# A minibinder against the 2-oxoisovalerate dehydrogenase beta subunit

The surface this binder covers is the end of a helix and its neighbouring loops on the beta subunit of a bacterial 2-oxoisovalerate dehydrogenase, where a phenylalanine sits among acidic side chains. All structures and binding effects described here are computed predictions rather than measurements.

The target sequence: MKRAGRDLTVITWSREVHFALEAAQTLEAEGIDVEVLDLRTLVPLDWDAIVKSVSKTHNVIIVSEEVKRGSYAGELSAQIAEELFDELDAPVERVCGLNICSPFSPVLEDKNFPHPEDIVRAVKRVLNK

The starting binder, 71 residues long: MSERQRELFRHAYRRLRAAYEAAGADAYSLDFMDRFREVFLREYARGEIRSLADADRLADRFIAELRARLR

Folding the sequences together gives this model.
């Protein structure tokens, strides 16, 4: 766990951890207390850490560089939603990379993965803020 | 959810899940279950779910829908 929080859990890994921490700092200034859970190992998954976090915050966002379809984030989302259903106040949200291929545009490549503002917007959407 | 609200939600959920398992349905439908949560939250906010019996009635409505879908 990279940051403790009480209102919502952001589950993420790799470079998106840094963006999630930046988003959490922004949201703290707005009175929203975001937990950041860094999944260091996707296989094996640290399920106990996920259960402990979700049972405290009851709201989950998964942030991934991957596109939404055919991704690990999608399978993780389904597992959380099914196995922790009665802990969740809202459906699991995913913030993922764009489902496009754009090797010829640096601007589009810069938007191929979630940024802190994308995470902030998703948190507010889940918490109805 | 508040502690009381989640207690009622869990009660209804356990009843619905038990019916799902007893029916032998292999596929868990997140869309169906997400709608169940949405209806619970709405009816609780309206004061329509105040007791375990109220929670059972909501679960029974969804169980009836589930059984109709499986026919």
């Amino acid at each position: 766990m990279k940051r403790a929080g009480r209102d919502l859990t952001v589950i993420t890994w790799s470079r998106e951890v840094h963006f999630a921490l930046e988003a959490a700092q922004t949201l703290e200034a707005e009175g929203i207390d975001v937990e950041v859970l860094d999944l260091r190992t996707l296989v094996p998954l640290d399920w106990d850490a996920i259960v402990k976090s979700v049972s405290k915050t009851h709201n989950v966002i998964i942030v991934s560089e991957e596109v939404k379809r055919g991704s690990y984030a999608g399978e993780l989302s389904a597992q959380i939603a099914e196995e922790l259903f009665d802990e969740l106040d809202a459906p699991v949200e995913r913030v993922c990379g764009l489902n496009i291929c754009s090797p010829f545009s640096p601007v589009l490549e810069d938007k191929n993965f979630p940024h802190p503002e994308d995470i902030v917007r998703a948190v507010k959407r889940v918490l109805n803020k | 959810m508040s502690e009381r609200q989640r207690e009622l939600f869990r009660h209804a959920y356990r009843r619905l899940r038990a019916a799902y398992e007893a029916a032998g349905a292999d596929a868990y439908s997140l869309d169906f279950m997400d709608r169940f949560r949405e209806v619970f939250l709405r009816e609780y906010a309206r004061g329509e779910i105040r007791s375990l019996a109220d929670a059972d009635r909501l679960a029974d409505r969804f169980i009836a829908e589930l059984r109709a879908r499986l026919r």

On the target, Ala81, Glu82, Phe85, Asp86 and Glu87 are helical, while His58 and the stretch from Leu88 to Pro91 lie in loops. The binder meets them mainly with its first two helices and the loop between them. Each variant is made from, and compared with, the best design so far, which we call the template.

## The helical face and its surroundings

We begin with F9W, R10H and L30Q. On binder helix 1, Phe9 lies against target Phe85 and Asp86, and Arg10 forms salt bridges with Asp86 and Glu87; on helix 2, Leu30 touches target Ala81. Together, these mutations are expected to lower affinity for the target.

Trp9 keeps its packing, and both it and His10 hydrogen-bond to the Asp86 backbone, but the salt bridges of position 10 disappear and Gln30 only grazes the target. Binder Arg6 also loses its backbone hydrogen bonds, and Tyr28 leaves target Glu82. Lost charge pairing may contribute, though the three effects cannot be separated.

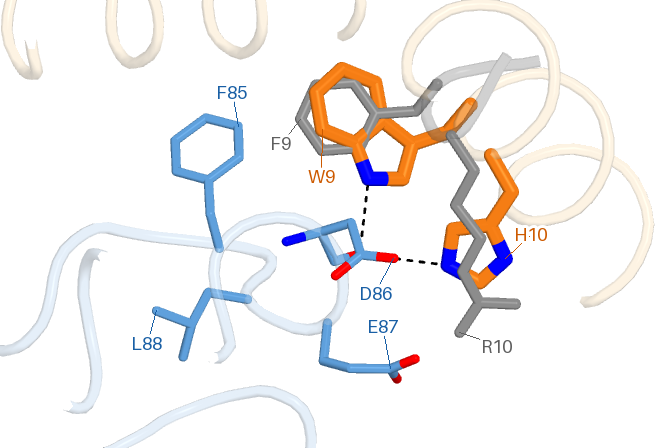
F9W and R10H beside target Phe85, Asp86 and Glu87, with old side chains gray, new ones orange and target residues blue. These views use one predicted model apiece and draw its polar contacts as dashes; some don't hold up in repeat predictions, and the text doesn't count them.

L30I alone changes the branching of the side chain resting on target Ala81. This variant is predicted to bind about as well as the template, which stays. Ile30 makes the same contact, so either aliphatic shape seems acceptable.

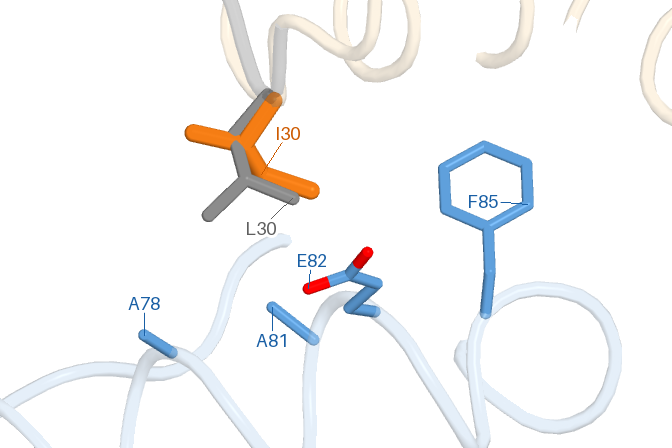
L30I near target Ala78, Ala81, Glu82 and Phe85.

A64D puts a charge on binder helix 3, where the alanine has no stable contact with the target. The computed result is essentially unaltered binding, and the mutation is not kept. Asp64 also stays clear of the target, which probably explains the indifference.

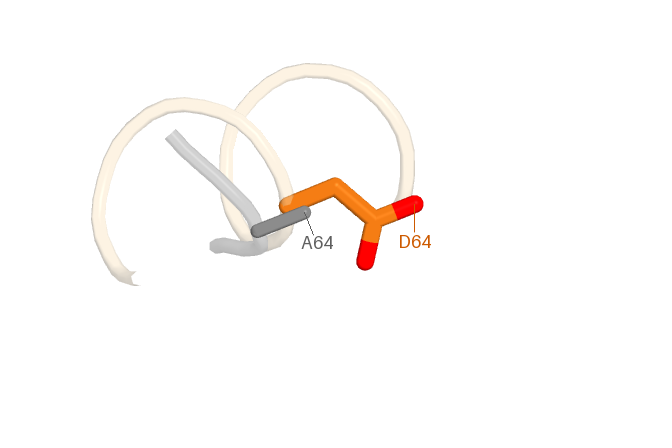
A64D, with no target residue near enough to draw.

## Target Phe85 and the acidic helix end

M33F replaces a helix 2 methionine that lies against target Phe85. It is expected to raise affinity, and this variant becomes the template. Phe33 keeps the same partner, plausibly offering it a broader, more rigid surface for ring-to-ring packing. Elsewhere, binder Arg17 gains a salt bridge to target Glu82.

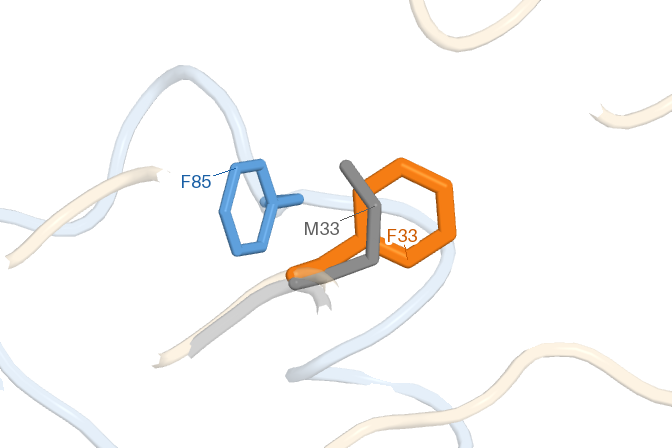
M33F beside target Phe85.

R6E reverses a charge on helix 1. Binder Arg6 pairs with target Asp89, packs against His58, and hydrogen-bonds to His58 and the backbone of Asp86 and Glu87. The variant is predicted to bind far more loosely. No reliable pose emerges, but glutamate cannot donate those hydrogen bonds and would probably be repelled by Asp89.

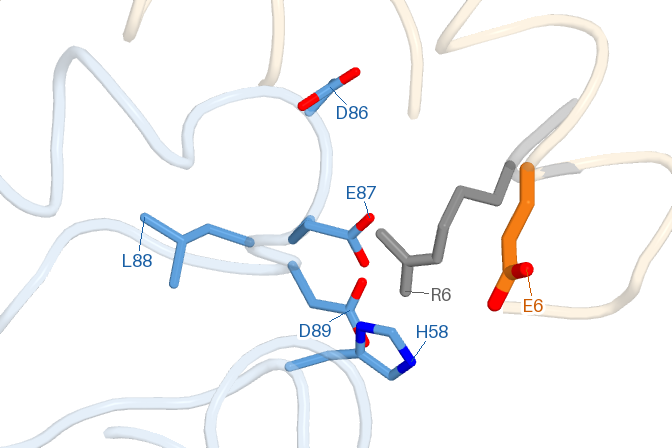
R6E laid onto the template's pose, near target His58, Asp86, Glu87 and Asp89.

Next come R10T, Y13F and D34N. In the template, Arg10 touches target Asp86 and pairs with Glu87, Tyr13 lies over Phe85 and Asp86, and Asp34 meets Pro91. The calculation gives weaker binding.

Thr10 hydrogen-bonds to Asp86 but gives up the salt bridge, Phe13 packs as before, and Asn34 makes only glancing contact. The binder also loses the Arg6 hydrogen bond to His58, the Arg17 salt bridge and the packing of Phe36 against target Phe85. The cost may be spread across these changes.

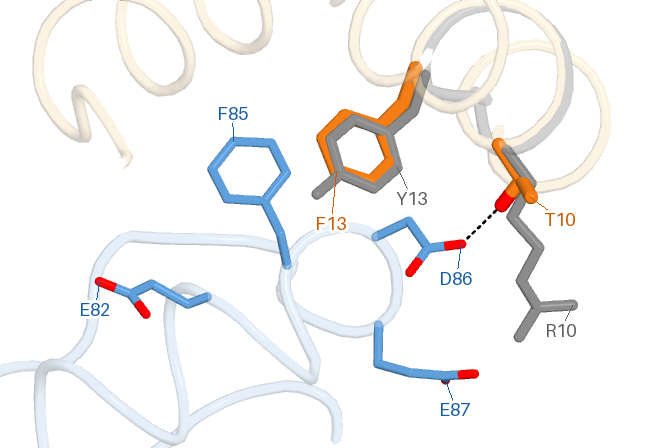
Y13F and R10T with target Glu82, Phe85, Asp86 and Glu87.

R6Q, R17K and Y28T alter the arginine paired with target Asp89, along with the arginine and loop tyrosine that contact Glu82. These mutations are expected to lower affinity sharply. The binder cannot be placed with confidence; my inference is that neutral, shorter glutamine poorly replaces Arg6, though the other mutations may contribute.

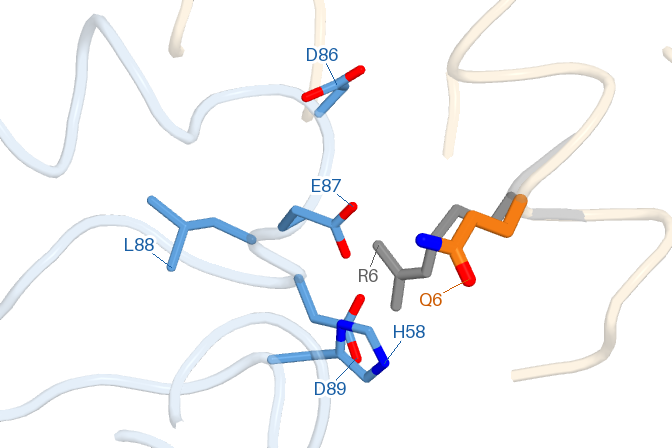
R6Q laid onto the template's pose, beside target His58 and Asp86 through Asp89.

R6V, L30G and F36L change that same arginine and the helix 2 residues touching target Ala81 and Phe85, respectively. This binder is predicted to hold the target much more loosely, with no trustworthy pose. Valine has none of arginine's polar chemistry, and glycine may destabilize the helix as well as remove packing.

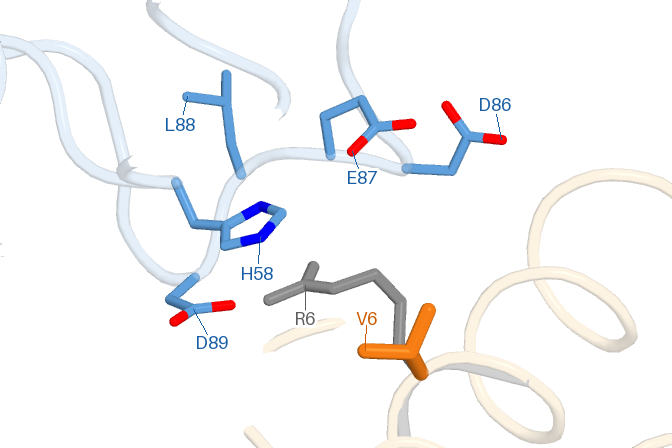
R6V laid onto the template's pose, near target His58, Glu87 and Asp89.

F33N puts a small amide in place of the binder ring facing target Phe85. The computed outcome is weaker binding. Asn33 still touches Phe85 but presumably covers it less well. The Arg17 salt bridge goes too, as do hydrogen bonds from binder Arg6 and Arg37 to the backbone of Asp86 and Phe85, respectively.

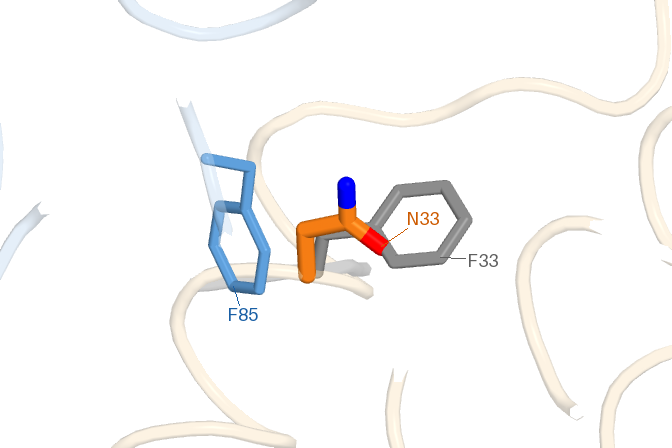
F33N next to target Phe85.

F33Y, D34Q and F36E all fall on helix 2, where both phenylalanines contact target Phe85 and Asp34 contacts Pro91. The combination is expected to reduce affinity greatly. There is no dependable pose to inspect, but a carboxylate at position 36 seems a poor neighbour for Phe85. Tyrosine at position 33 cannot be judged separately.

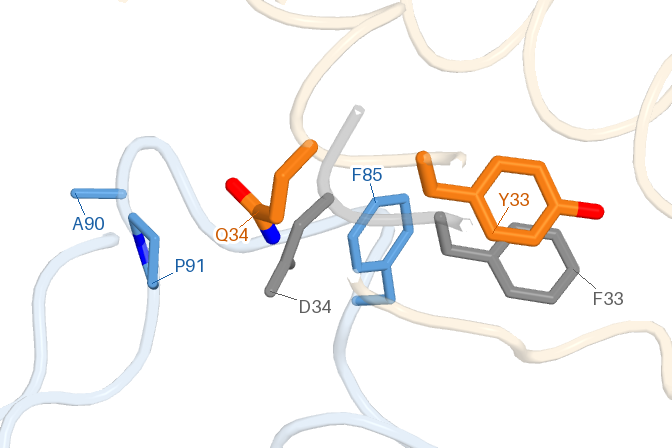
D34Q and F33Y with target Phe85, Ala90 and Pro91.

## The flanks at target Glu82 and Asp89

M1A, Y28F and L41Q act on both sides of the patch. Binder Met1 rests on target Asp89 and makes a backbone hydrogen bond to it, Tyr28 lies against Glu82, and Leu41 just brushes Asp89. The variant is predicted to bind more tightly and becomes the template.

Phe28 now reaches Phe85 as well as Glu82, and Gln41 hydrogen-bonds to the Asp89 backbone, while Ala1 has little contact. The gains plausibly outweigh the loss of Arg6's backbone hydrogen bonds and of Asp34's packing against Pro91, but no single mutation can take the credit.

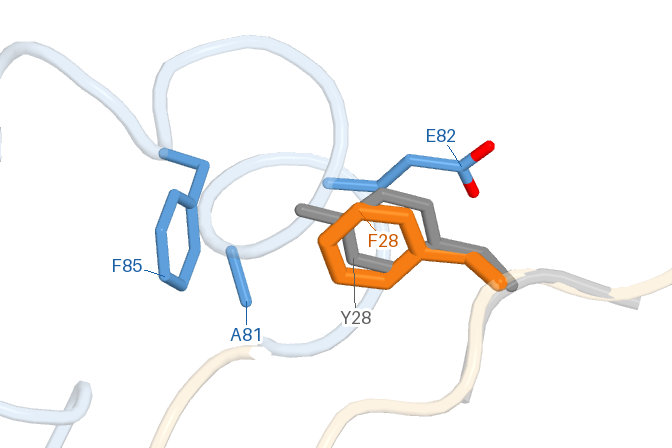
Y28F beside target Ala81, Glu82 and Phe85.

Y13F, now alone, removes the hydroxyl from the binder ring over target Phe85 and Asp86. Computed binding is about the same, so Tyr13 stays. Phe13 keeps these contacts, suggesting that the ring does the work.

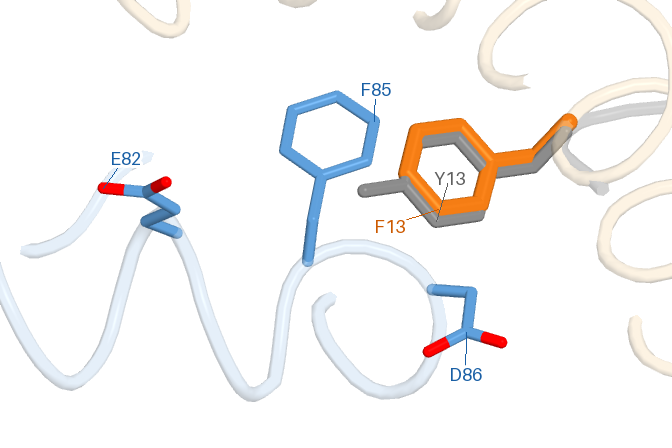
Y13F near target Glu82, Phe85 and Asp86.

F28M, L30I and F36L replace the loop ring on target Glu82 and Phe85, plus two residues that now only skim Ala81 and Phe85. They are expected to lower affinity. Met28 keeps the ring's partners, Ile30 remains marginal, and Leu36 has no stable contact. Binder Arg14 gains a salt bridge to target Asp86 while Arg17 loses its own. Since L30I was tolerated earlier, I suspect the loss of one or both aromatic rings.

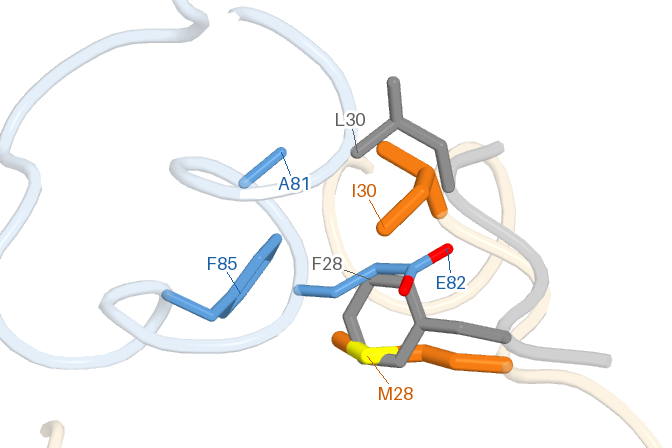
F28M and L30I with target Ala81, Glu82 and Phe85.

## The target's carboxylates and exposed backbone

R10T alone shortens the binder side chain that touches target Asp86 and pairs with Glu87. The variant is predicted to bind far more loosely, and its placement is uncertain. Losing a positive charge opposite this acidic surface is a possible cause.

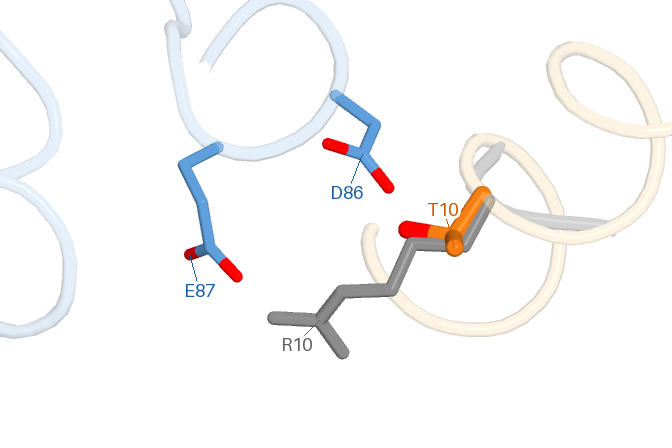
R10T laid onto the template's pose, by target Asp86 and Glu87.

E7A, R10T and D34N combine that substitution with changes to binder Glu7, which has no stable target contact, and Asp34, which grazes Phe85 and Pro91. The calculation gives tighter binding, and all three enter the template.

Thr10 packs against Asp86 and hydrogen-bonds to it, while Ala7 and Asn34 add no contacts. Arg6 regains its bond to the Glu87 backbone, and Arg37 stops packing against Asp89. The contacts hardly explain the reversal. Removing two binder carboxylates may compensate for the missing arginine, which would also fit the earlier setback when R10T came with D34N and Y13F but Glu7 remained.

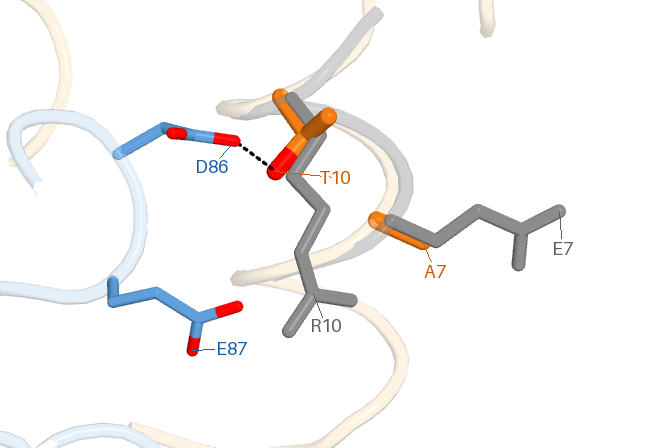
R10T and E7A near target Asp86 and Glu87.

R6M, N34I and R37F make three polar binder positions hydrophobic. Arg6 engages target His58, Glu87 and Asp89, and Asn34 skims Phe85 and Pro91. Arg37 hydrogen-bonds to the backbone of Phe85 and Leu88 and also touches Ala90. The mutations are expected to lower affinity substantially. No convincing pose results, plausibly because neither methionine nor phenylalanine supplies arginine's charge or hydrogen-bond donors.

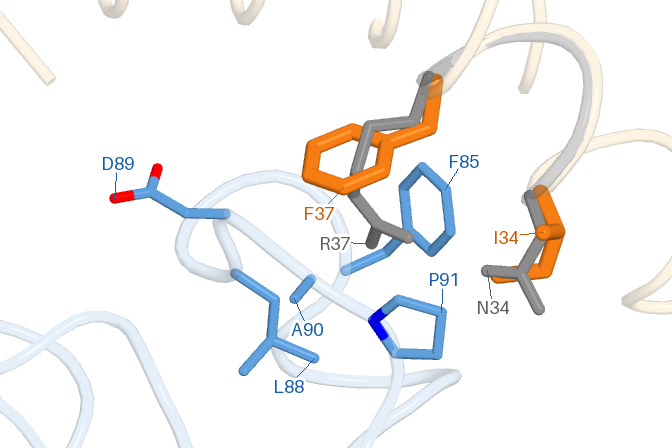
R37F and N34I laid onto the template's pose, near target Phe85 and Leu88 through Pro91.

R6K, R17L and F28W change the binder's arginine at target Asp89, its salt bridge to Glu82, and its ring against Glu82 and Phe85. This variant is predicted to bind much more weakly, again without a reliable pose. Lysine keeps the charge but may not reproduce arginine's hydrogen-bond geometry; the uncharged Leu17 or bulky Trp28 could equally contribute.

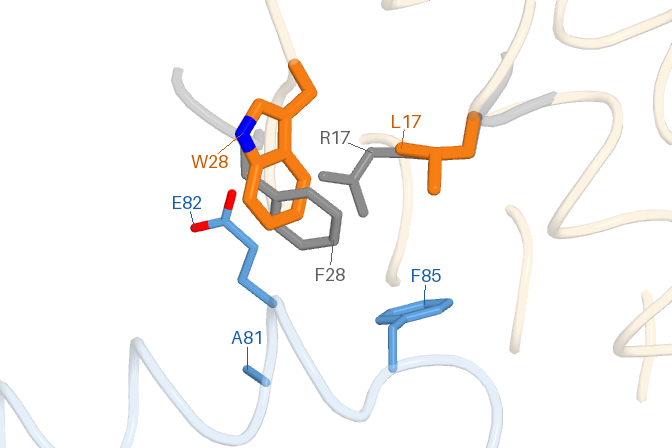
F28W and R17L laid onto the template's pose, beside target Ala81, Glu82 and Phe85.

## The interface as a whole

The best design carries M1A, E7A, R10T, Y28F, M33F, D34N and L41Q. It is predicted to bind far better than the starting binder, with a confidently modelled interface.

Its sequence: ASERQRALFTHAYRRLRAAYEAAGADAFSLDFFNRFREVFQREYARGEIRSLADADRLADRFIAELRARLR

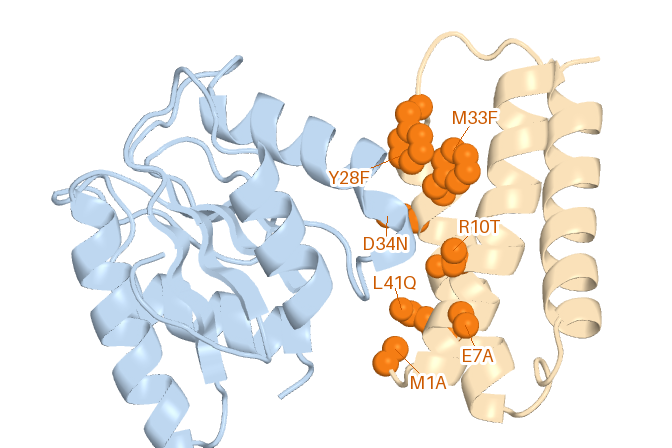
The whole final complex, with the target pale blue, the binder pale orange and side chains that differ from the start as orange spheres.

The predictions favor aromatic rings around target Phe85, supplied by binder positions 9, 13, 28 and 33. The clearest case is position 33, where phenylalanine outperforms methionine and asparagine. Position 13 accepts tyrosine or phenylalanine, and position 30 accepts leucine or isoleucine against target Ala81.

Around this centre, they favor cations and hydrogen-bond donors: binder Arg6 at target His58, Glu87 and Asp89, Arg17 at Glu82, and Arg37 and Gln41 along the target backbone. Every variant lacking Arg6 fares much worse, although only R6E tests it alone. Threonine at position 10 is favored only in company with E7A and D34N. The changes to avoid are replacing Arg6, trading the rings near Phe85 for small polar or charged side chains, and making the binder more negative where it faces this acidic patch.